# Designing a minibinder for HmoA

The target is the heme-degrading monooxygenase HmoA from Geodermatophilaceae.

Target sequence: MPVIPDLPWTTDRTVEGPGVVLLTELRLRRLTDVPAFFAASLAIRRQVAGSPGARSLLLRAQPLARAFTTVSWWDDEAAVRAFARTDPHRSAMRRWAPRLRSFGNRTLPGDGAAPSVDGARAAAAAPTV

Starting binder: DFDEEEEEELREIERKMYEMFEKHGIPPDEDDDDDDFDEDVLAELFTYQYSLFLDFLERVRRRRR

Co-folded model of the target and the binder:
């Protein structure tokens, strides 16, 4: 199976401090929804790039698994919430929610560097106490 | 935000993918994924879609200075 490289975006702003990481993992119900969802995900990626407080984003598409993973890095949780309540993300969530087989969304403390998908997954899975 | 022209380019890529699905006998409304779809054909189609998206993103980047 061919590997689809992650799609990155990184801000030109100077950023300081650990920030906040948002890990979103989802799986669609149908393979035939993949082309439309993939297109919608690029619009969301563009929205992130224009959102106040956004630092970076990686999009990982695994179309044969119907799986899409995003890892984004933000100044703070308020920036994440403002992004989430703004179109096209807000409308996309309402449109796509019934077509998801699974959906996971985790906010994690940043560590001062742009996160990776594998790093964020590891941080989300680690026991903390 | 993508402008209206860029949004139309995205819709064109999406339409092209669904035309190719139809051409290969892959119905868009079936939700049972364990049906007998040719996995190699799907992998090629999705790789092609990815290449179209990369070209699109490069065009957008080129125009943004």
């Amino acid at each position: 199976m061919p590997v689809i490289p992650d799609l990155p975006w990184t801000t030109d702003r100077t950023v300081e401090g650990p920030g906040v990481v948002l890990l979103t993992e989802l799986r669609l119900r149908r393979l035939t929804d993949v082309p439309a969802f993939f297109a919608a995900s690029l619009a969301i990626r563009r929205q992130v790039a224009g959102s106040p407080g956004a630092r970076s984003l990686l999009l990982r598409a695994q179309p044969l698994a119907r799986a899409f993973t995003t890892v984004s890095w933000w100044d703070d949780e308020a920036a994440v919430r403002a992004f989430a309540r703004t179109d096209p993300h807000r409308s996309a969530m309402r449109r796509w929610a019934p077509r998801l087989r699974s959906f996971g969304n985790r906010t994690l403390p940043g560590d001062g560097a742009a996160p990776s998908v594998d790093g964020a997954r590891a941080a989300a899975a680690a026991p903390t106490v | 935000d993508f402008d209206e022209e860029e949004e139309e380019e995205l819709r064109e890529i999406e339409r092209k993918m669904y035309e190719m699905f139809e051409k290969h006998g892959i119905p868009p409304d079936e939700d049972d994924d364990d049906d007998d779809f040719d996995e190699d054909v799907l992998a090629e189609l999705f790789t092609y879609q990815y290449s179209l998206f990369l070209d699109f993103l490069e065009r957008v980047r080129r125009r943004r200075r």

Every structure and outcome here is a computed prediction, and none has been confirmed by experiment.

## The binder's loops and second helix

Problem: What does Asp33Leu + Glu39Trp + Gln49Tyr do in the binder's central loop and second helix?

Solution: The variant ranks lower than the start, which remains the working design. It removes Asp33's salt bridge to target Arg66 and enlarges side chains that lay against target Leu64, Pro35 and Phe38. No reliable pose emerges to reveal the new contacts.

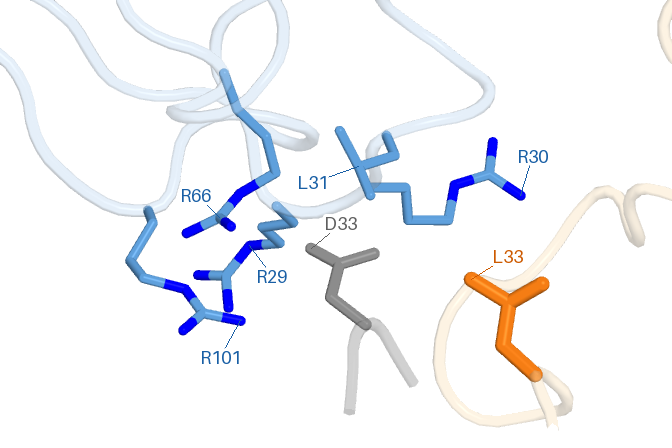
Asp33Leu overlaid on the earlier pose, with the old side chain gray, the new one orange and target residues, including Arg30 and Arg66, blue. Only one of the repeated predictions is pictured each time, with dashes for its possible hydrogen bonds; the text follows the consensus of the predictions, so the two can differ.

Problem: How does Phe2Lys + Glu14Asp + Pro28Val + Phe46Leu fare?

Solution: It ranks far lower, and its placement is uncertain. Binder Phe46 covered target Leu31, Val34, Pro35, Pro63 and Leu64, a hydrophobic patch that leucine may underfill. Binder Phe2 lay against target Arg46, which could repel lysine.

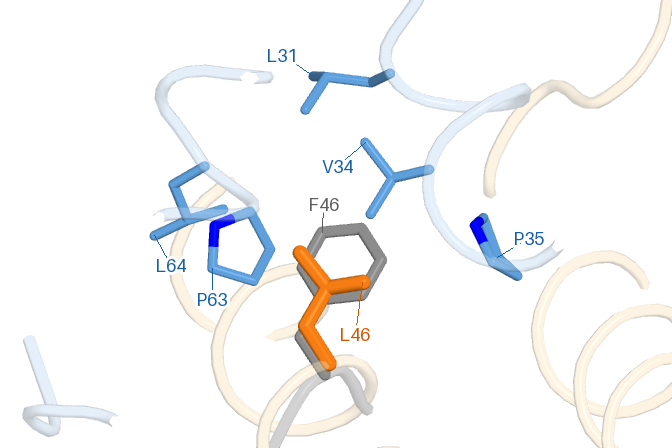
Phe46Leu overlaid on the earlier pose, among target Leu31, Val34, Pro63 and Leu64.

Problem: What follows from Phe2Tyr + Ala43Val + Tyr50Leu?

Solution: The variant is predicted to bind much more weakly. Binder Ala43 touched target Pro2, while Tyr50 rested on target Ile4, Pro5 and Leu7. Losing that ring may matter, but three mutations and an unsettled pose leave the cause open.

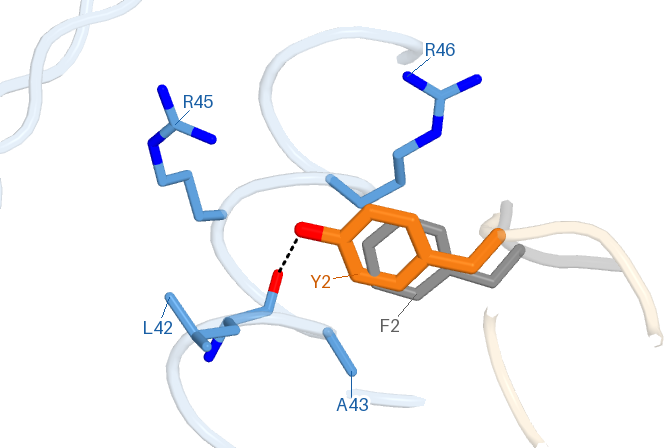
Phe2Tyr beside target Leu42, Ala43 and Arg46.

Problem: And Tyr50Trp alone?

Solution: It is predicted to be very harmful, leaving no dependable pose. Tryptophan is still aromatic, but its double ring may fit poorly against the target's N-terminal segment, where tyrosine nestled and hydrogen-bonded to the Pro5 backbone.

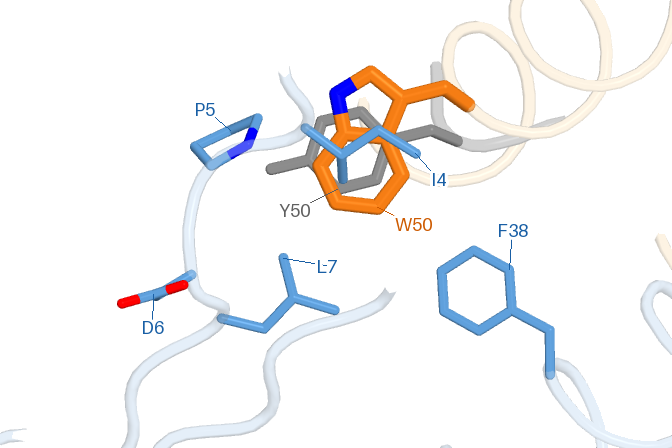
Tyr50Trp beside target Ile4, Pro5 and Leu7.

Problem: Where does Phe2Met + Leu10Tyr + Glu30Tyr rank?

Solution: Far lower, without a clear placement. The binder gives up the ring that met target Leu42, Ala43 and Arg46. Its Leu10 and Glu30 only grazed the target, so tyrosines there may have little to grip.

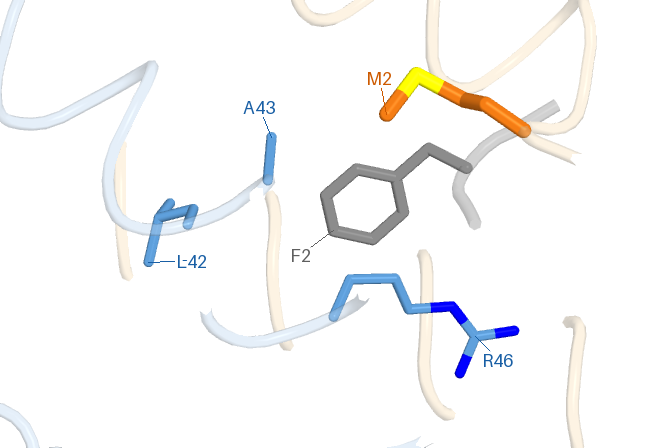
Phe2Met overlaid on the earlier pose, near target Leu42, Ala43 and Arg46.

Problem: What comes of Glu30Tyr + Asp31Asn + Thr47Val + Gln49Leu?

Solution: Predicted binding is much weaker, and the pose is unresolved. The binder loses two acidic groups near target Arg30, along with Gln49's hydrogen bond to the backbone of target Pro35. These effects cannot be separated.

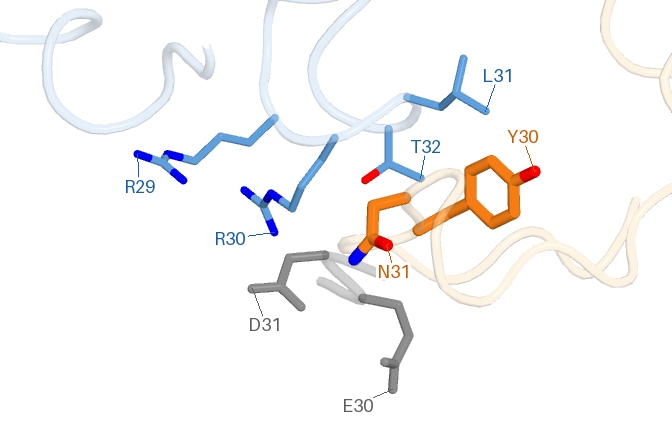
Glu30Tyr + Asp31Asn overlaid on the earlier pose, near target Arg29, Arg30 and Thr32.

Problem: What does Gln49Met do by itself in the second helix?

Solution: It ranks far higher and becomes the working design. Methionine gives up the hydrogen bond, keeps contact with target Pro35 and Phe38, and reaches Val34 and Pro63. Neighbouring contacts adjust, with binder Tyr50 trading target Leu7 for Phe38. A flexible, unbranched, nonpolar chain probably suits this patch. Tyrosine and leucine may fit less well, though both came with other mutations.

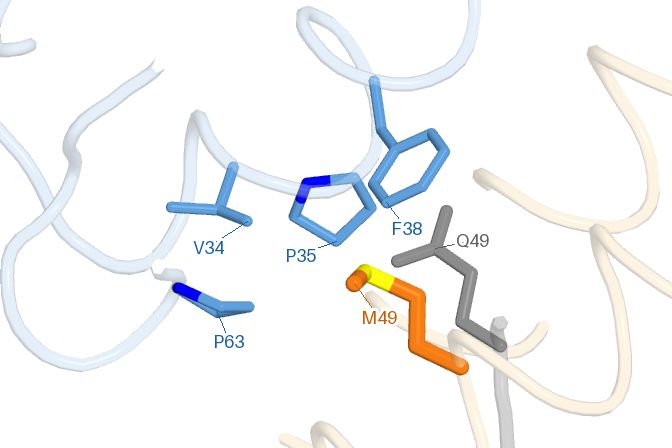
Gln49Met among target Val34, Pro35, Phe38 and Pro63.

## The hydrophobic faces of the two helices

Problem: With Met49 in place, how does Leu10Gln + Glu30Phe + Phe46Val + Tyr50Phe compare?

Solution: It ranks far lower and cannot be placed reliably. Valine is probably too short to span target Leu31, Val34, Pro63 and Leu64 as Phe46 did. Glutamine also brings a polar group to where binder Leu10 met target Ala39.

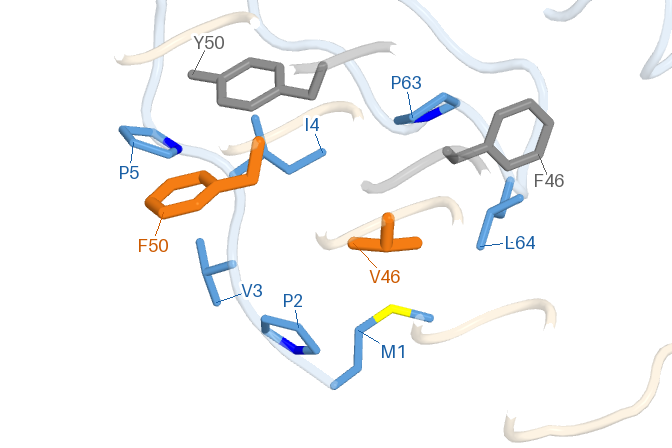
Phe46Val + Tyr50Phe near target Ile4, Pro5, Pro63 and Leu64.

Problem: What is the effect of Glu14Leu + Ala43Leu + Phe53Ile + Val60Ala, spread across both helices?

Solution: The set is predicted to be very harmful. Binder Ile53 keeps target Phe38 and Leu42 but loses the ring's reach to Pro35 and Ala39. Binder Leu14 now touches that pair, and Leu43 meets target Pro2 and Leu64, while binder Met49 loses target Val34. New hydrophobic contacts apparently need not make up for disturbed ones.

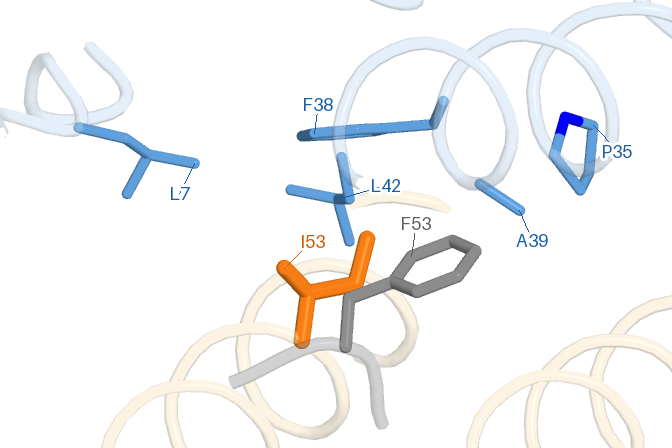
Phe53Ile near target Pro35, Phe38, Ala39 and Leu42.

Problem: What about Asp1His + Phe21His + Phe56Tyr?

Solution: It ranks far lower, with no trustworthy pose. Binder Phe21, in the first helix, sat on target Thr32 and Pro35, and a more polar ring may serve poorly there. Binder Asp1 bonded to target Arg46 through its own backbone, and Phe56 was peripheral.

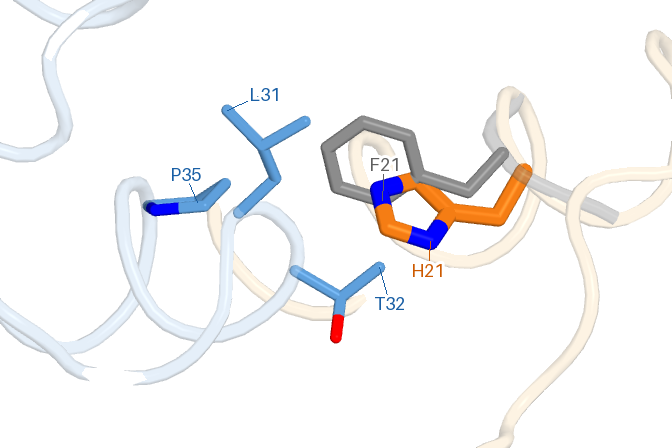
Phe21His overlaid on the earlier pose, beside target Leu31, Thr32 and Pro35.

Problem: How does the design respond to Phe21Ile + Glu30Gln + Phe56Leu + Leu57Met?

Solution: It is predicted to bind far more weakly, and its position is unclear. Isoleucine stays nonpolar, so Phe21's flat shape may matter too. Replacing binder Leu57, which leaned on target Leu42, could also contribute.

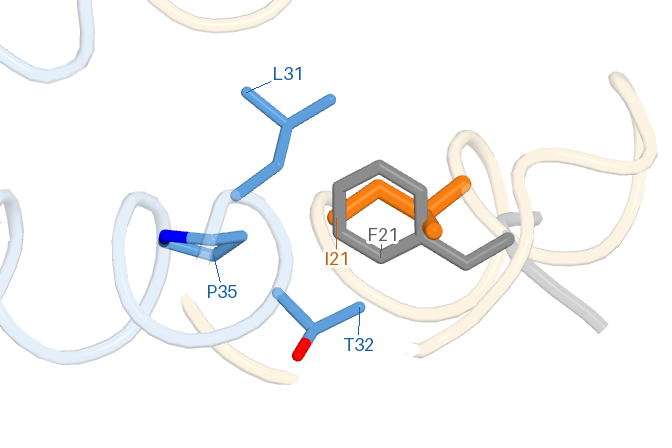
Phe21Ile beside target Leu31, Thr32 and Pro35.

Problem: What happens with only Phe21His?

Solution: The variant ranks far lower. Histidine meets target Ala36 instead of Thr32 and Pro35, and the binder shifts, pulling its Phe2 off target Leu42 and Ala43. This suggests that Phe21 helps hold the whole binder in register.

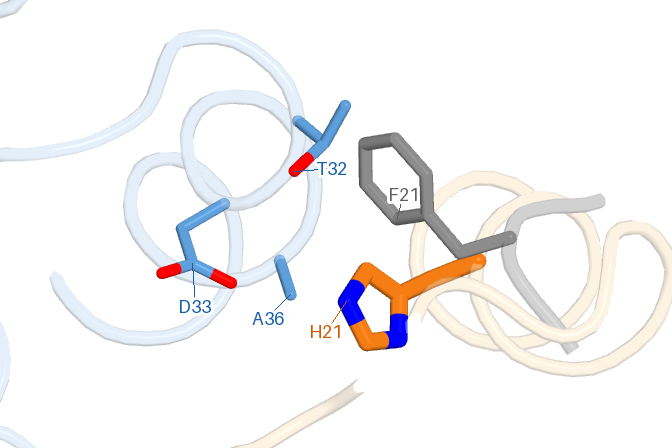
Phe21His near target Thr32, Asp33 and Ala36, with the old binder overlaid on the new pose.

Problem: What does Leu42Phe do in the binder's second helix?

Solution: It is predicted to be very harmful. Leucine touched target Leu64, and the ring adds Leu31 and Pro63, but binder Phe46 loses target Leu31 and Leu64. The two rings appear to compete for one surface. Binder Pro28 also loses its backbone hydrogen bond to target Thr32.

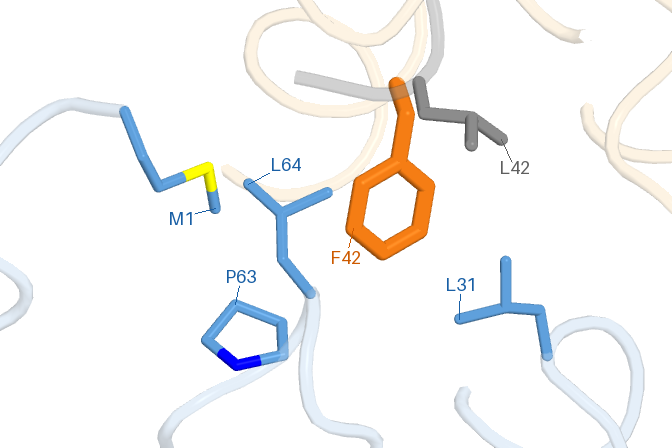
Binder Leu42Phe near target Leu31, Pro63 and Leu64.

## The target's N-terminal segment and helix face

Problem: Where does Phe2Tyr + Asp31Glu + Tyr50Phe + Val60Ala land?

Solution: It ranks higher, and all four mutations join Met49 in the working design. Binder Phe50 loses the hydrogen bond to target Pro5 but still lies against Ile4, Pro5 and Phe38, and adds Leu7. Binder Tyr2 keeps its predecessor's contacts, Glu31 is marginal, and Ala60 has no lasting contact. Improved packing at position 50 is plausible, though no variant isolates it.

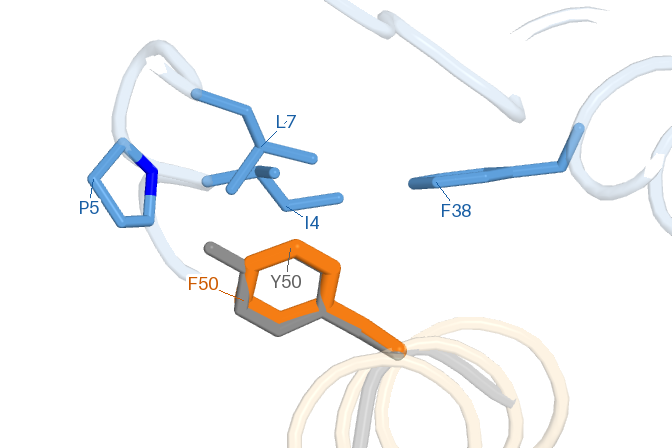
Tyr50Phe among target Ile4, Pro5, Leu7 and Phe38.

Problem: What results from adding Asp29Glu + Asp32Ser + Phe53Trp?

Solution: Predicted binding is much weaker, with no settled pose. Binder Phe53 fitted against target Pro35, Phe38, Ala39 and Leu42, where tryptophan may be too bulky. The loop mutations near target Arg30 may share the blame.

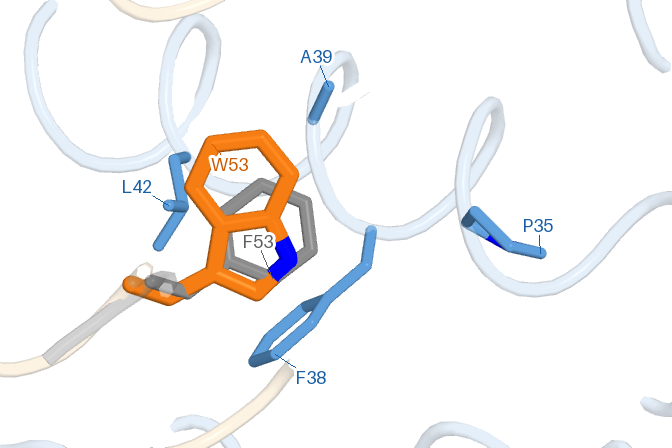
Phe53Trp beside target Pro35, Phe38, Ala39 and Leu42.

Problem: How does Asp1Asn + Glu14Val + Ala43Asp turn out?

Solution: It is predicted to bind more tightly and is kept. Binder Val14 retains target Ala36 but loses Ala39, binder Asp43 touches target Met1 as alanine did, and Asn1 stays at the fringe. Valine may suit the small nonpolar Ala36, but the contacts do not clearly explain the gain.

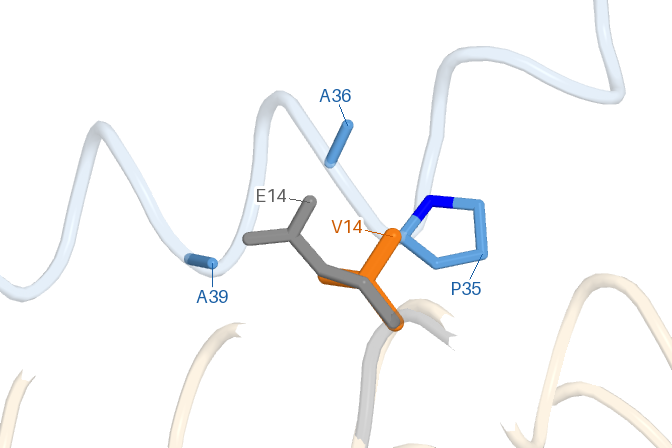
Glu14Val near target Pro35, Ala36 and Ala39.

## The whole interface

The best design ranks far higher than the start and has a confidently predicted interface. It carries Asp1Asn + Phe2Tyr + Glu14Val + Asp31Glu + Ala43Asp + Gln49Met + Tyr50Phe + Val60Ala.

Final binder: NYDEEEEEELREIVRKMYEMFEKHGIPPDEEDDDDDFDEDVLDELFTYMFSLFLDFLERARRRRR

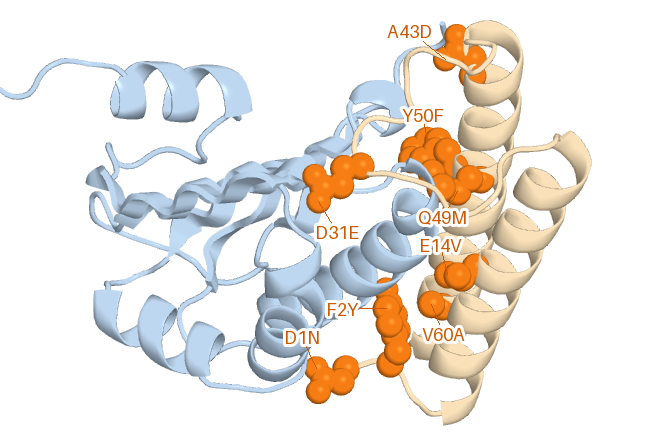
The final complex, with the target pale blue, the binder pale orange and side chains that differ from the start as orange spheres.

The predictions favor a closely fitted hydrophobic face. The clearest evidence supports flexible methionine at binder position 49, against target Val34, Pro35 and Phe38, and phenylalanine at 21, against target Thr32 and Pro35. Combined mutations suggest keeping phenylalanine at 46 for the target's Leu31 and Leu64 patch, at 50 for its N-terminal segment, and at 53 for its Phe38, Ala39 and Leu42. Binder position 2 accommodates phenylalanine or tyrosine beside target Arg46, and the hydrogen bonds from positions 49 and 50 appear dispensable.

The predictions disfavor histidine at binder position 21, phenylalanine at 42 and tryptophan at 50. Less certainly, they argue against shrinking Phe46 or resizing Phe53 in either direction. They favor side chains that fill their own part of the surface without displacing a neighbour.